Researcher: A tryptophan sits among aromatic and methionine side chains on the helices of our target, a DUF4913 domain-containing protein. The binder is an 80-residue minibinder.

Target sequence: MGLGEETANLLDAAFEGPEPQEETPEAPEARLVYANVYEFVSQWLRFMYRRNVNGKSAYWNATWWNSQEAESRLTELWRTWEYYRQDPIGMAFWWRDFCDPTMSILLSEDGPFKATWDEDRDRSNGKEPLACAPAPEGMFRDERADGRMPPTKLTGTDPVDARSRALS

Starting binder: SPKEIIYEFIEKVRRVLKGKGDPDELLDEFHEVWRSGVLYGYFLQLFNELFYIFLRAVDGASEEEIERELEAVRRRLDRA

Folding the sequences together gives this model.
């Protein structure tokens, strides 16, 4: 049985395999905008979420990563931001469902920052960005090497389902 | 001026969309504008919307879709 024909077919299939990547109809996959949670907070969140952080009704910490709770919550907030930013209406969900609840808990009297409040370090008014100190070198690694974000479900789901979730 | 900054960034996003600009450099430029505090109110709103359009352009959204979004921002800016 013709070895040459099977070999030719295998070469054709192998040759065609590498070329379709540029022409595939697959939806684009997003890479992370920020390398880690520190970059997300320091470069974006602190400018976009401003409150009167006064050590009475709201608390913050410029070295927030020293709280395992805060670091964990802000990491998940960053990752949900990376997920929802991919969809034209996704940020409305992110603000309502993730950012507001997360930040309300963190800034609250019952949150992790009251116990470490420092009037000179942590205060900001509603016109100033949230305080954020420089992180120690090497504390946050570059997570973009771990791969790309999956596509948002809002982009890949029935529009009726997306509207139902937005209205809930 | 705030308005001129946004017109400039619309064109920068268009250049990135067409493969003629460095998206990492433009990302840094967005950060610099936020740090400067020069934008506020409706201009800041438009600038922030342009950021998300830029991110989708980098993620490979269709050129036609992004051009429509850029044009919509430009029209809103014209009226501001």
């Amino acid at each position: 049985m013709g070895l040459g024909e099977e070999t030719a077919n295998l070469l054709d299939a192998a040759f065609e395999g590498p070329e379709p990547q540029e022409e595939t109809p697959e939806a684009p996959e997003a890479r992370l905008v920020y390398a880690n949670v520190y970059e997300f907070v320091s470069q974006w969140l602190r400018f976009m979420y401003r409150r009167n952080v006064n050590g009475k009704s709201a608390y913050w910490n410029a070295t927030w990563w020293n709280s395992q709770e805060a670091e964990s919550r802000l990491t998940e907030l960053w990752r949900t931001w990376e997920y929802y930013r991919q969809d034209p209406i996704g940020m409305a969900f992110w603000w309502r469902d993730f950012c507001d609840p997360t930040m309300s808990i963190l800034l609250s009297e019952d949150g992790p920052f009251k116990a470490t409040w420092d009037e000179d370090r942590d205060r900001s008014n509603g016109k100033e960005p949230l305080a954020c100190a420089p992180a120690p070198e090497g504390m946050f690694r570059d997570e973009r090497a771990d791969g790309r974000m999956p596509p948002t479900k809002l982009t890949g789901t029935d529009p009726v389902d997306a509207r139902s979730r937005a209205l809930s | 001026s705030p308005k001129e900054i946004i017109y400039e960034f619309i064109e920068k996003v268009r250049r990135v969309l067409k493969g003629k600009g460095d998206p990492d450099e433009l990302l840094d430029e967005f950060h610099e504008v936020w740090r400067s505090g020069v934008l506020y109110g409706y201009f800041l709103q438009l600038f922030n919307e342009l950021f998300y359009i830029f991110l989708r352009a980098v993620d490979g959204a269709s050129e036609e879709e992004i051009e429509r979004e850029l044009e919509a921002v430009r029209r809103r800016l014209d009226r501001a």

Modeller: The structures and outcomes here come from prediction, with nothing measured. The binder faces that tryptophan, the target's W44, with its second and third helices. Each step alters the incumbent, the best design so far.

Researcher: Binder R35, in helix 2, hydrogen-bonds to target Q43 and packs on F47; G60, in a loop, has no steady partner. With R35L/G60E as the only difference, would binding stay the same?

Modeller: No, it is predicted to fall sharply, and no reliable pose emerges. Leucine cannot make that hydrogen bond, and replacing glycine may strain the loop, so either could be responsible.

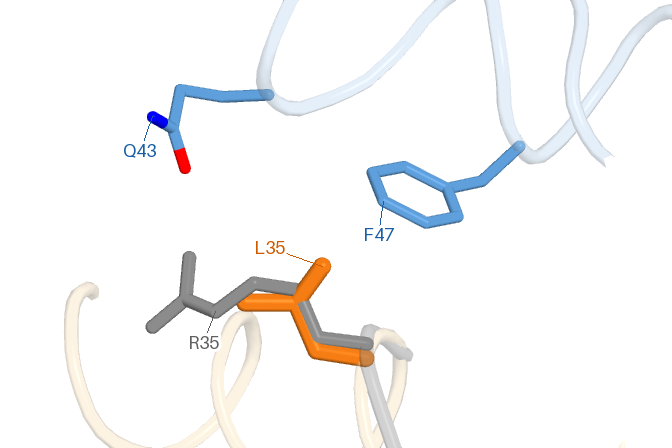
R35L near target Q43 and F47, laid onto the earlier pose, with the old side chain gray, the new orange and the target blue. In every panel, a dashed line is a polar contact in that particular model; the text goes by what most predictions agree on, which may be fewer bonds.

Researcher: Binder H31, in helix 2, hydrogen-bonds to target Y34 and touches Q43; L55, in helix 3, rests on target V33 and W81. Does H31F/L55M loosen the hold?

Modeller: Yes, the predicted hold is far weaker, with no dependable placement. Phenylalanine lacks histidine's hydrogen-bonding nitrogens and methionine is more flexible than leucine, but their effects can't be separated.

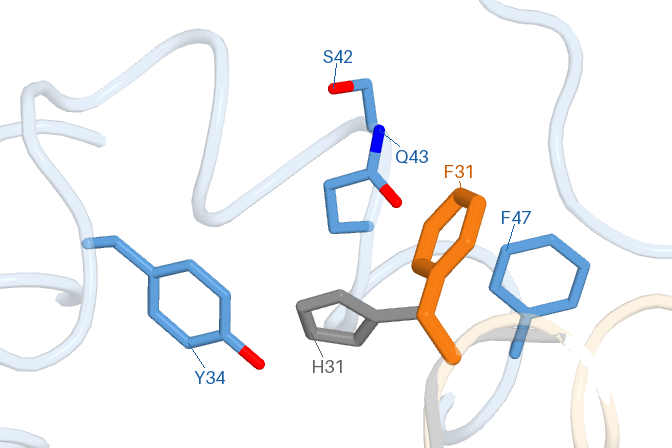
H31F near target Y34 and Q43, laid onto the earlier pose.

Researcher: Binder R56, in helix 3, lies against target Q86 and P88. Is R56L a good or bad idea?

Modeller: Bad; predicted binding drops. The binder shifts and leucine only grazes target Q86, probably lacking arginine's reach.

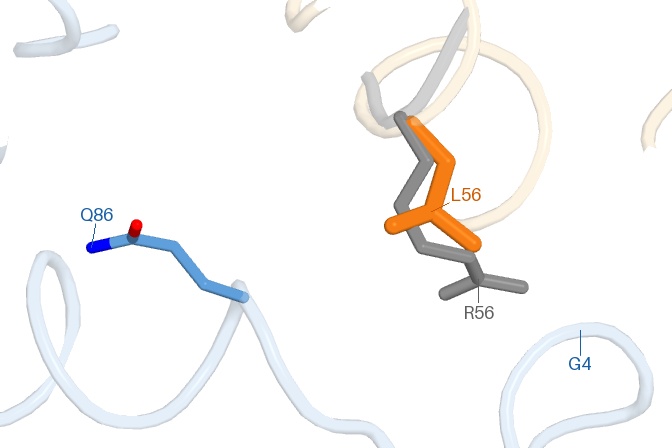
R56L with target G4 and Q86.

Researcher: Is binding gained or reduced if that same arginine becomes glutamate, R56E?

Modeller: Greatly reduced, in a prediction that finds no convincing pose. Glutamate is also shorter, and its negative charge may be unwelcome near target D87.

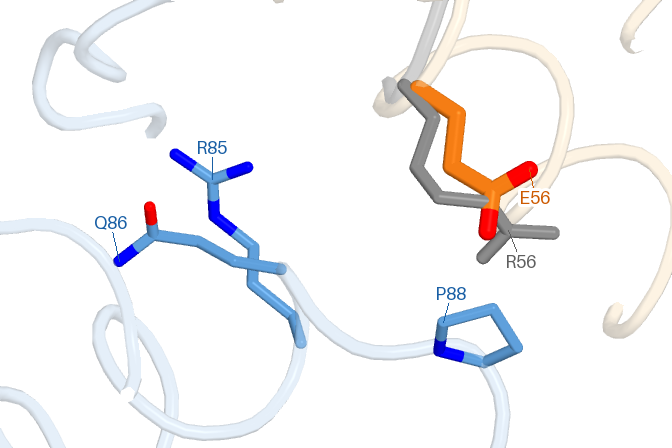
R56E near target R85, Q86 and P88, laid onto the earlier pose.

Researcher: Binder W34, in helix 2, packs on target W44 and M48; D59, in helix 3, forms a salt bridge with target R85. Should we expect W34H/D59F to help?

Modeller: No, expect a steep decline. H34 keeps target M48 and hydrogen-bonds to the backbone of R50, while F59 lies on target R31, L32, V33 and R85. The binder moves, its R35 losing target Q43 and its N48 losing M48. The new contacts seem to come at the expense of the original fit.

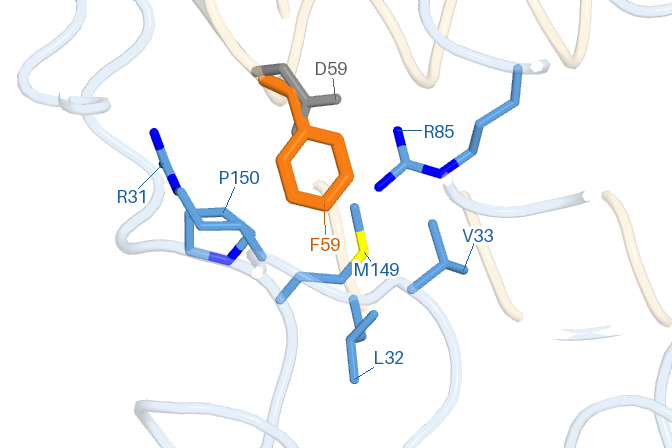
D59F with target R31, L32, V33 and R85.

Researcher: Binder Y52, in helix 3, touches target W81, R85 and M91. Is Y52L a stronger or weaker binder?

Modeller: Stronger, as modelled, and it becomes the incumbent. The pose adjusts and leucine touches just target M91. A purely nonpolar side chain may settle there more easily than tyrosine with its hydroxyl.

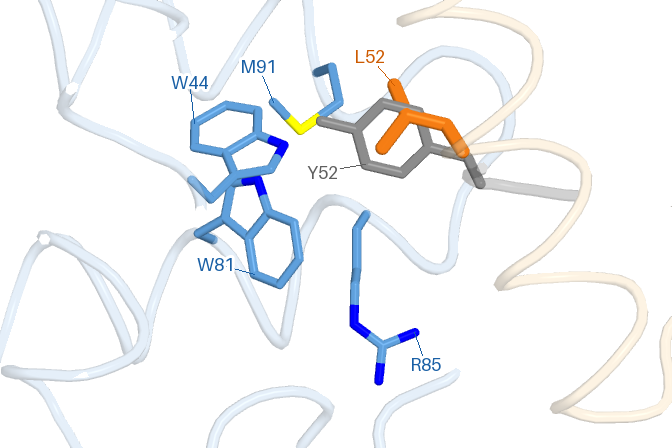
Y52L with target W44, W81, R85 and M91.

Researcher: Binder L27, in helix 2, meets target V33; F51, in helix 3, packs on target W44 and W81. Would L27V/F51W leave binding unchanged?

Modeller: No, computed binding falls heavily. V27 has no steady contact, and W51 trades the tryptophans for target V33. As the pose shifts, binder W34 loses target F47 and R56 loses Q86. The bigger ring may not fit, though valine could contribute.

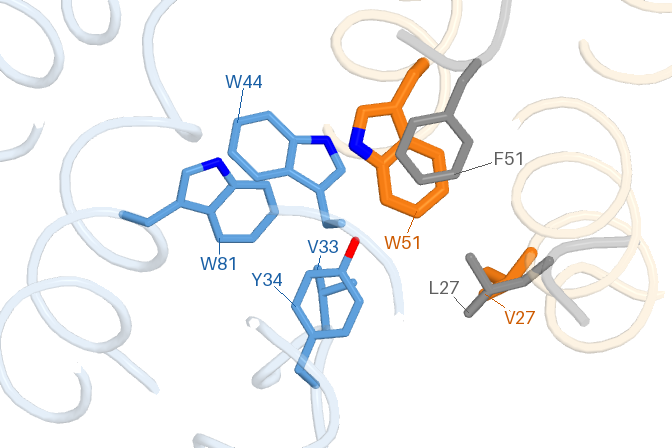
L27V/F51W with target V33, Y34, W44 and W81.

Researcher: Binder L52 touches target M91, and D59 still pairs with target R85. Does L52F/D59N reduce the hold?

Modeller: No, the predicted hold is about the same, so the incumbent stays. F52 reaches target W44, W81, R85 and M91, while N59 gives up the salt bridge and touches target A30. Either the bridge matters little or the added packing offsets its loss.

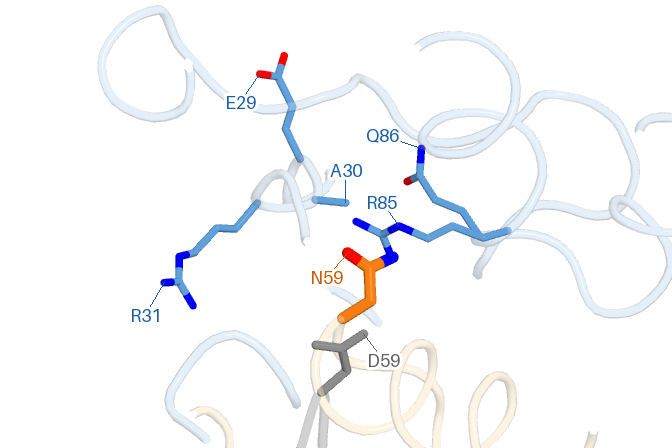
D59N with target A30, R31 and R85.

Researcher: Binder L55 sits on target V33 and W81, with D59 on R85. Good or bad idea, L55F/D59N?

Modeller: Bad; predicted binding collapses, leaving no trustworthy pose. Since D59N was tolerated alongside L52F, suspicion falls on the ring at 55.

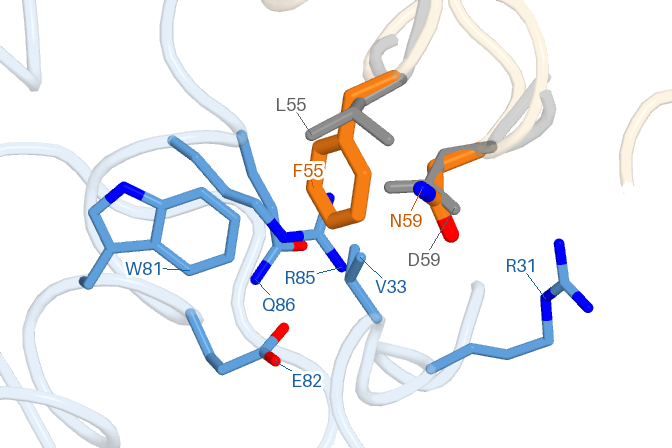
L55F/D59N near target V33, W81 and R85, laid onto the earlier pose.

Researcher: And with L55F alone, replacing that leucine on target V33 and W81, is binding gained or reduced?

Modeller: Sharply reduced in the prediction, so this substitution is enough by itself. The binder shifts, and F55 keeps target V33 but loses W81. The space appears to suit leucine's shape better than a rigid ring.

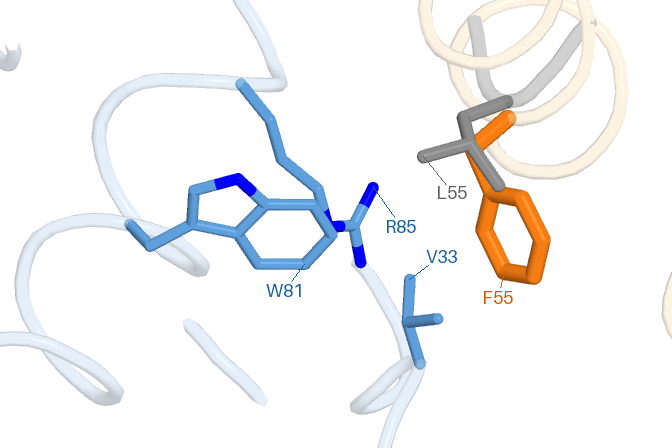
L55F with target V33, W81 and R85.

Researcher: Binder F51 lies against target W44 and W81. Should we expect an improvement from F51I?

Modeller: No, expect a large decline. The pose changes and isoleucine finds no lasting contact. Though hydrophobic, it probably lacks the reach and flat face to engage the tryptophans.

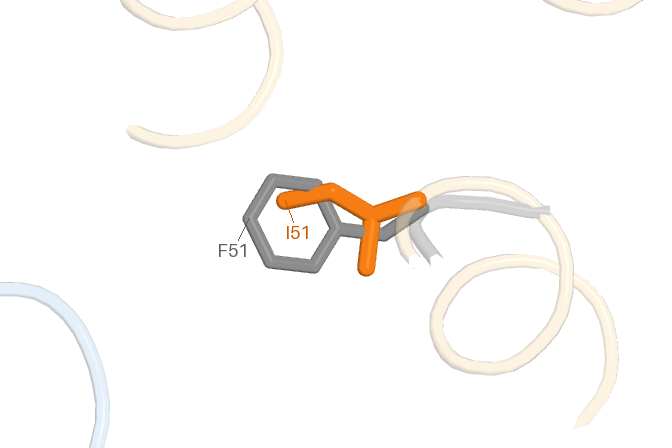
F51I, with no target residue close enough to draw.

Researcher: Binder R56 rests on target Q86 and P88; S62, in a loop, has no steady partner. Is R56W/S62P stronger or weaker?

Modeller: Weaker, by prediction. In a shifted pose, W56 keeps both contacts and hydrogen-bonds to the backbone of target R85, while P62 stays unengaged. The contacts don't explain the decline, and proline may play a part.

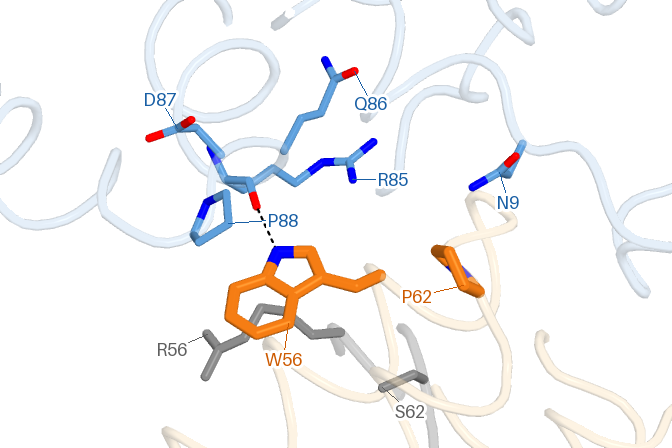
R56W/S62P with target R85, Q86, D87 and P88.

Researcher: Binder F51 touches target W44 and W81, and L55 touches V33 and W81. Would binding stay the same with F51Y/L55V?

Modeller: No, it is expected to drop steeply. Y51 keeps both tryptophans and hydrogen-bonds to target Y34; V55 touches target V33 and R85 but loses W81. The binder moves, and its L52 leaves target M91. Either the added hydroxyl or the shorter valine could upset the packing.

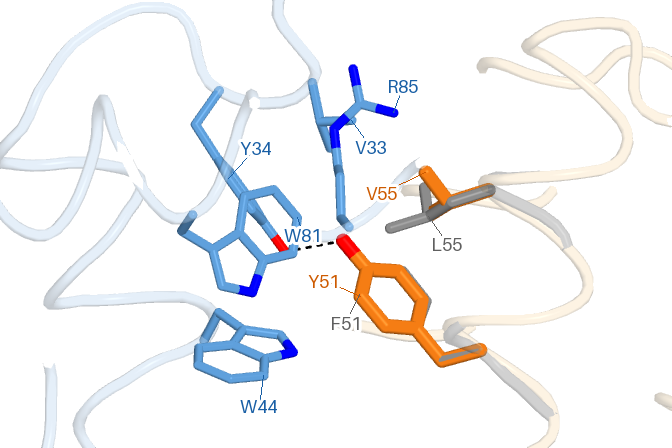
F51Y/L55V with target V33, Y34, W44, W81 and R85.

Researcher: Binder N48, in helix 3, touches target M48. Does N48W weaken the hold?

Modeller: Yes, severely, as modelled. The new ring packs on target W44, F47 and M48, and binder W34 gains a hydrogen bond to the backbone of target Q43. Yet the pose shifts, suggesting that this much bulk displaces the binder.

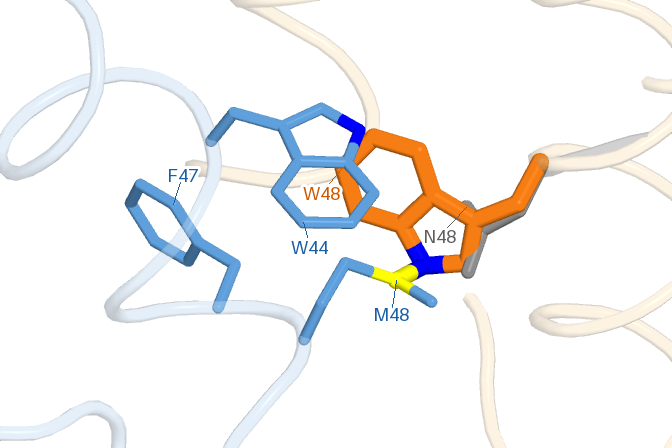
N48W with target W44, F47 and M48.

Researcher: Binder W34 now packs on target W44, F47 and M48; V38, in a loop, has no steady partner. Good or bad idea, W34L/V38A?

Modeller: Good; predicted affinity rises, making this the incumbent. L34 touches only target F47, and A38 remains unengaged. Elsewhere, binder L44 gains target M48, and binder N48 packs on and hydrogen-bonds to target W44. Removing the large ring may let helix 3 close in, though neither substitution is isolated.

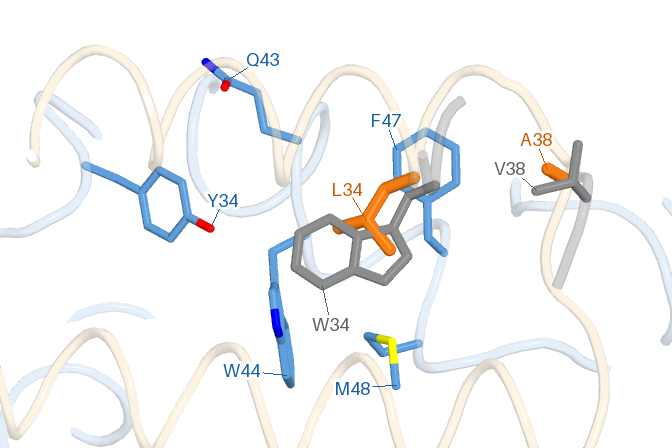
W34L/V38A with target Q43, W44, F47 and M48.

Researcher: Binder L44, in helix 3, now rests on target M48. Is binding gained or reduced with L44A?

Modeller: Much reduced, the prediction says. Alanine makes no steady contact and the pose slips, parting binder N48 from target W44 and binder R56 from target Q86. Leucine's packing probably steadies the whole helix against the target.

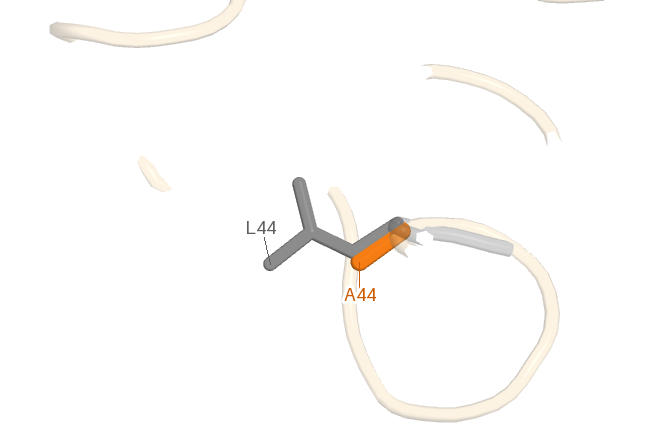
L44A, with no target residue close enough to draw.

Researcher: Binder A61, in a loop, has no steady partner. Should we expect A61R to improve things?

Modeller: No, expect no meaningful change, so it isn't kept. Arginine hydrogen-bonds to target T155 and the backbone of Q86, while binder L52 loses target M91. These may cancel, or exposed hydrogen bonds may simply add little.

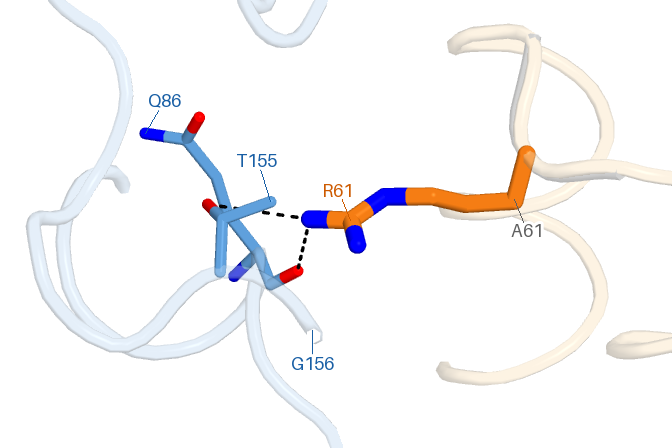
A61R with target Q86, T155 and G156.

Researcher: Which design comes out best overall?

Modeller: The one carrying W34L/V38A/Y52L, with a confidently modelled interface and better predicted binding than the start.

Final binder: SPKEIIYEFIEKVRRVLKGKGDPDELLDEFHEVLRSGALYGYFLQLFNELFLIFLRAVDGASEEEIERELEAVRRRLDRA

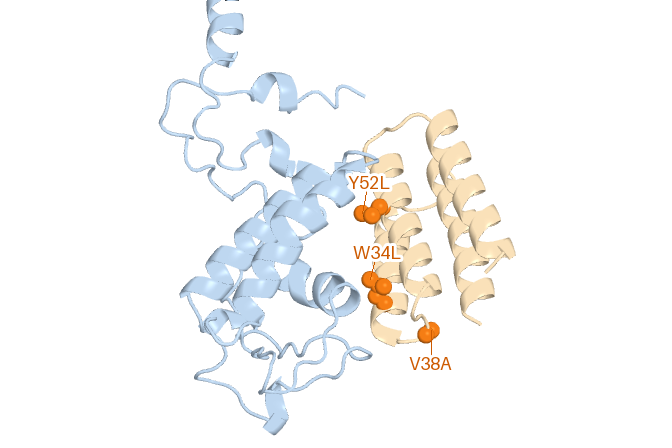
The final complex, target pale blue and binder pale orange, with side chains that differ from the start as orange spheres.

Researcher: So what does this target want?

Modeller: The predictions favor closely fitted hydrophobic side chains along binder helix 3: phenylalanine at 51 against target W44 and W81, and leucines at 44 on target M48, at 52 on M91 and at 55 on V33 and W81. They also favor the compact asparagine at 48, hydrogen-bonded to target W44, and arginine at 56 along target Q86 and P88.

In helix 2, the best design has L34 and R35 on target F47, and H31 hydrogen-bonded to target Y34 and Q43, though those positions were changed only in pairs. Binder D59 pairs with target R85, but may be dispensable.

The predictions argue against large rings at binder 48 or 55, isoleucine at 51, alanine at 44, and leucine or glutamate at 56. They reward a good fit more consistently than extra contacts.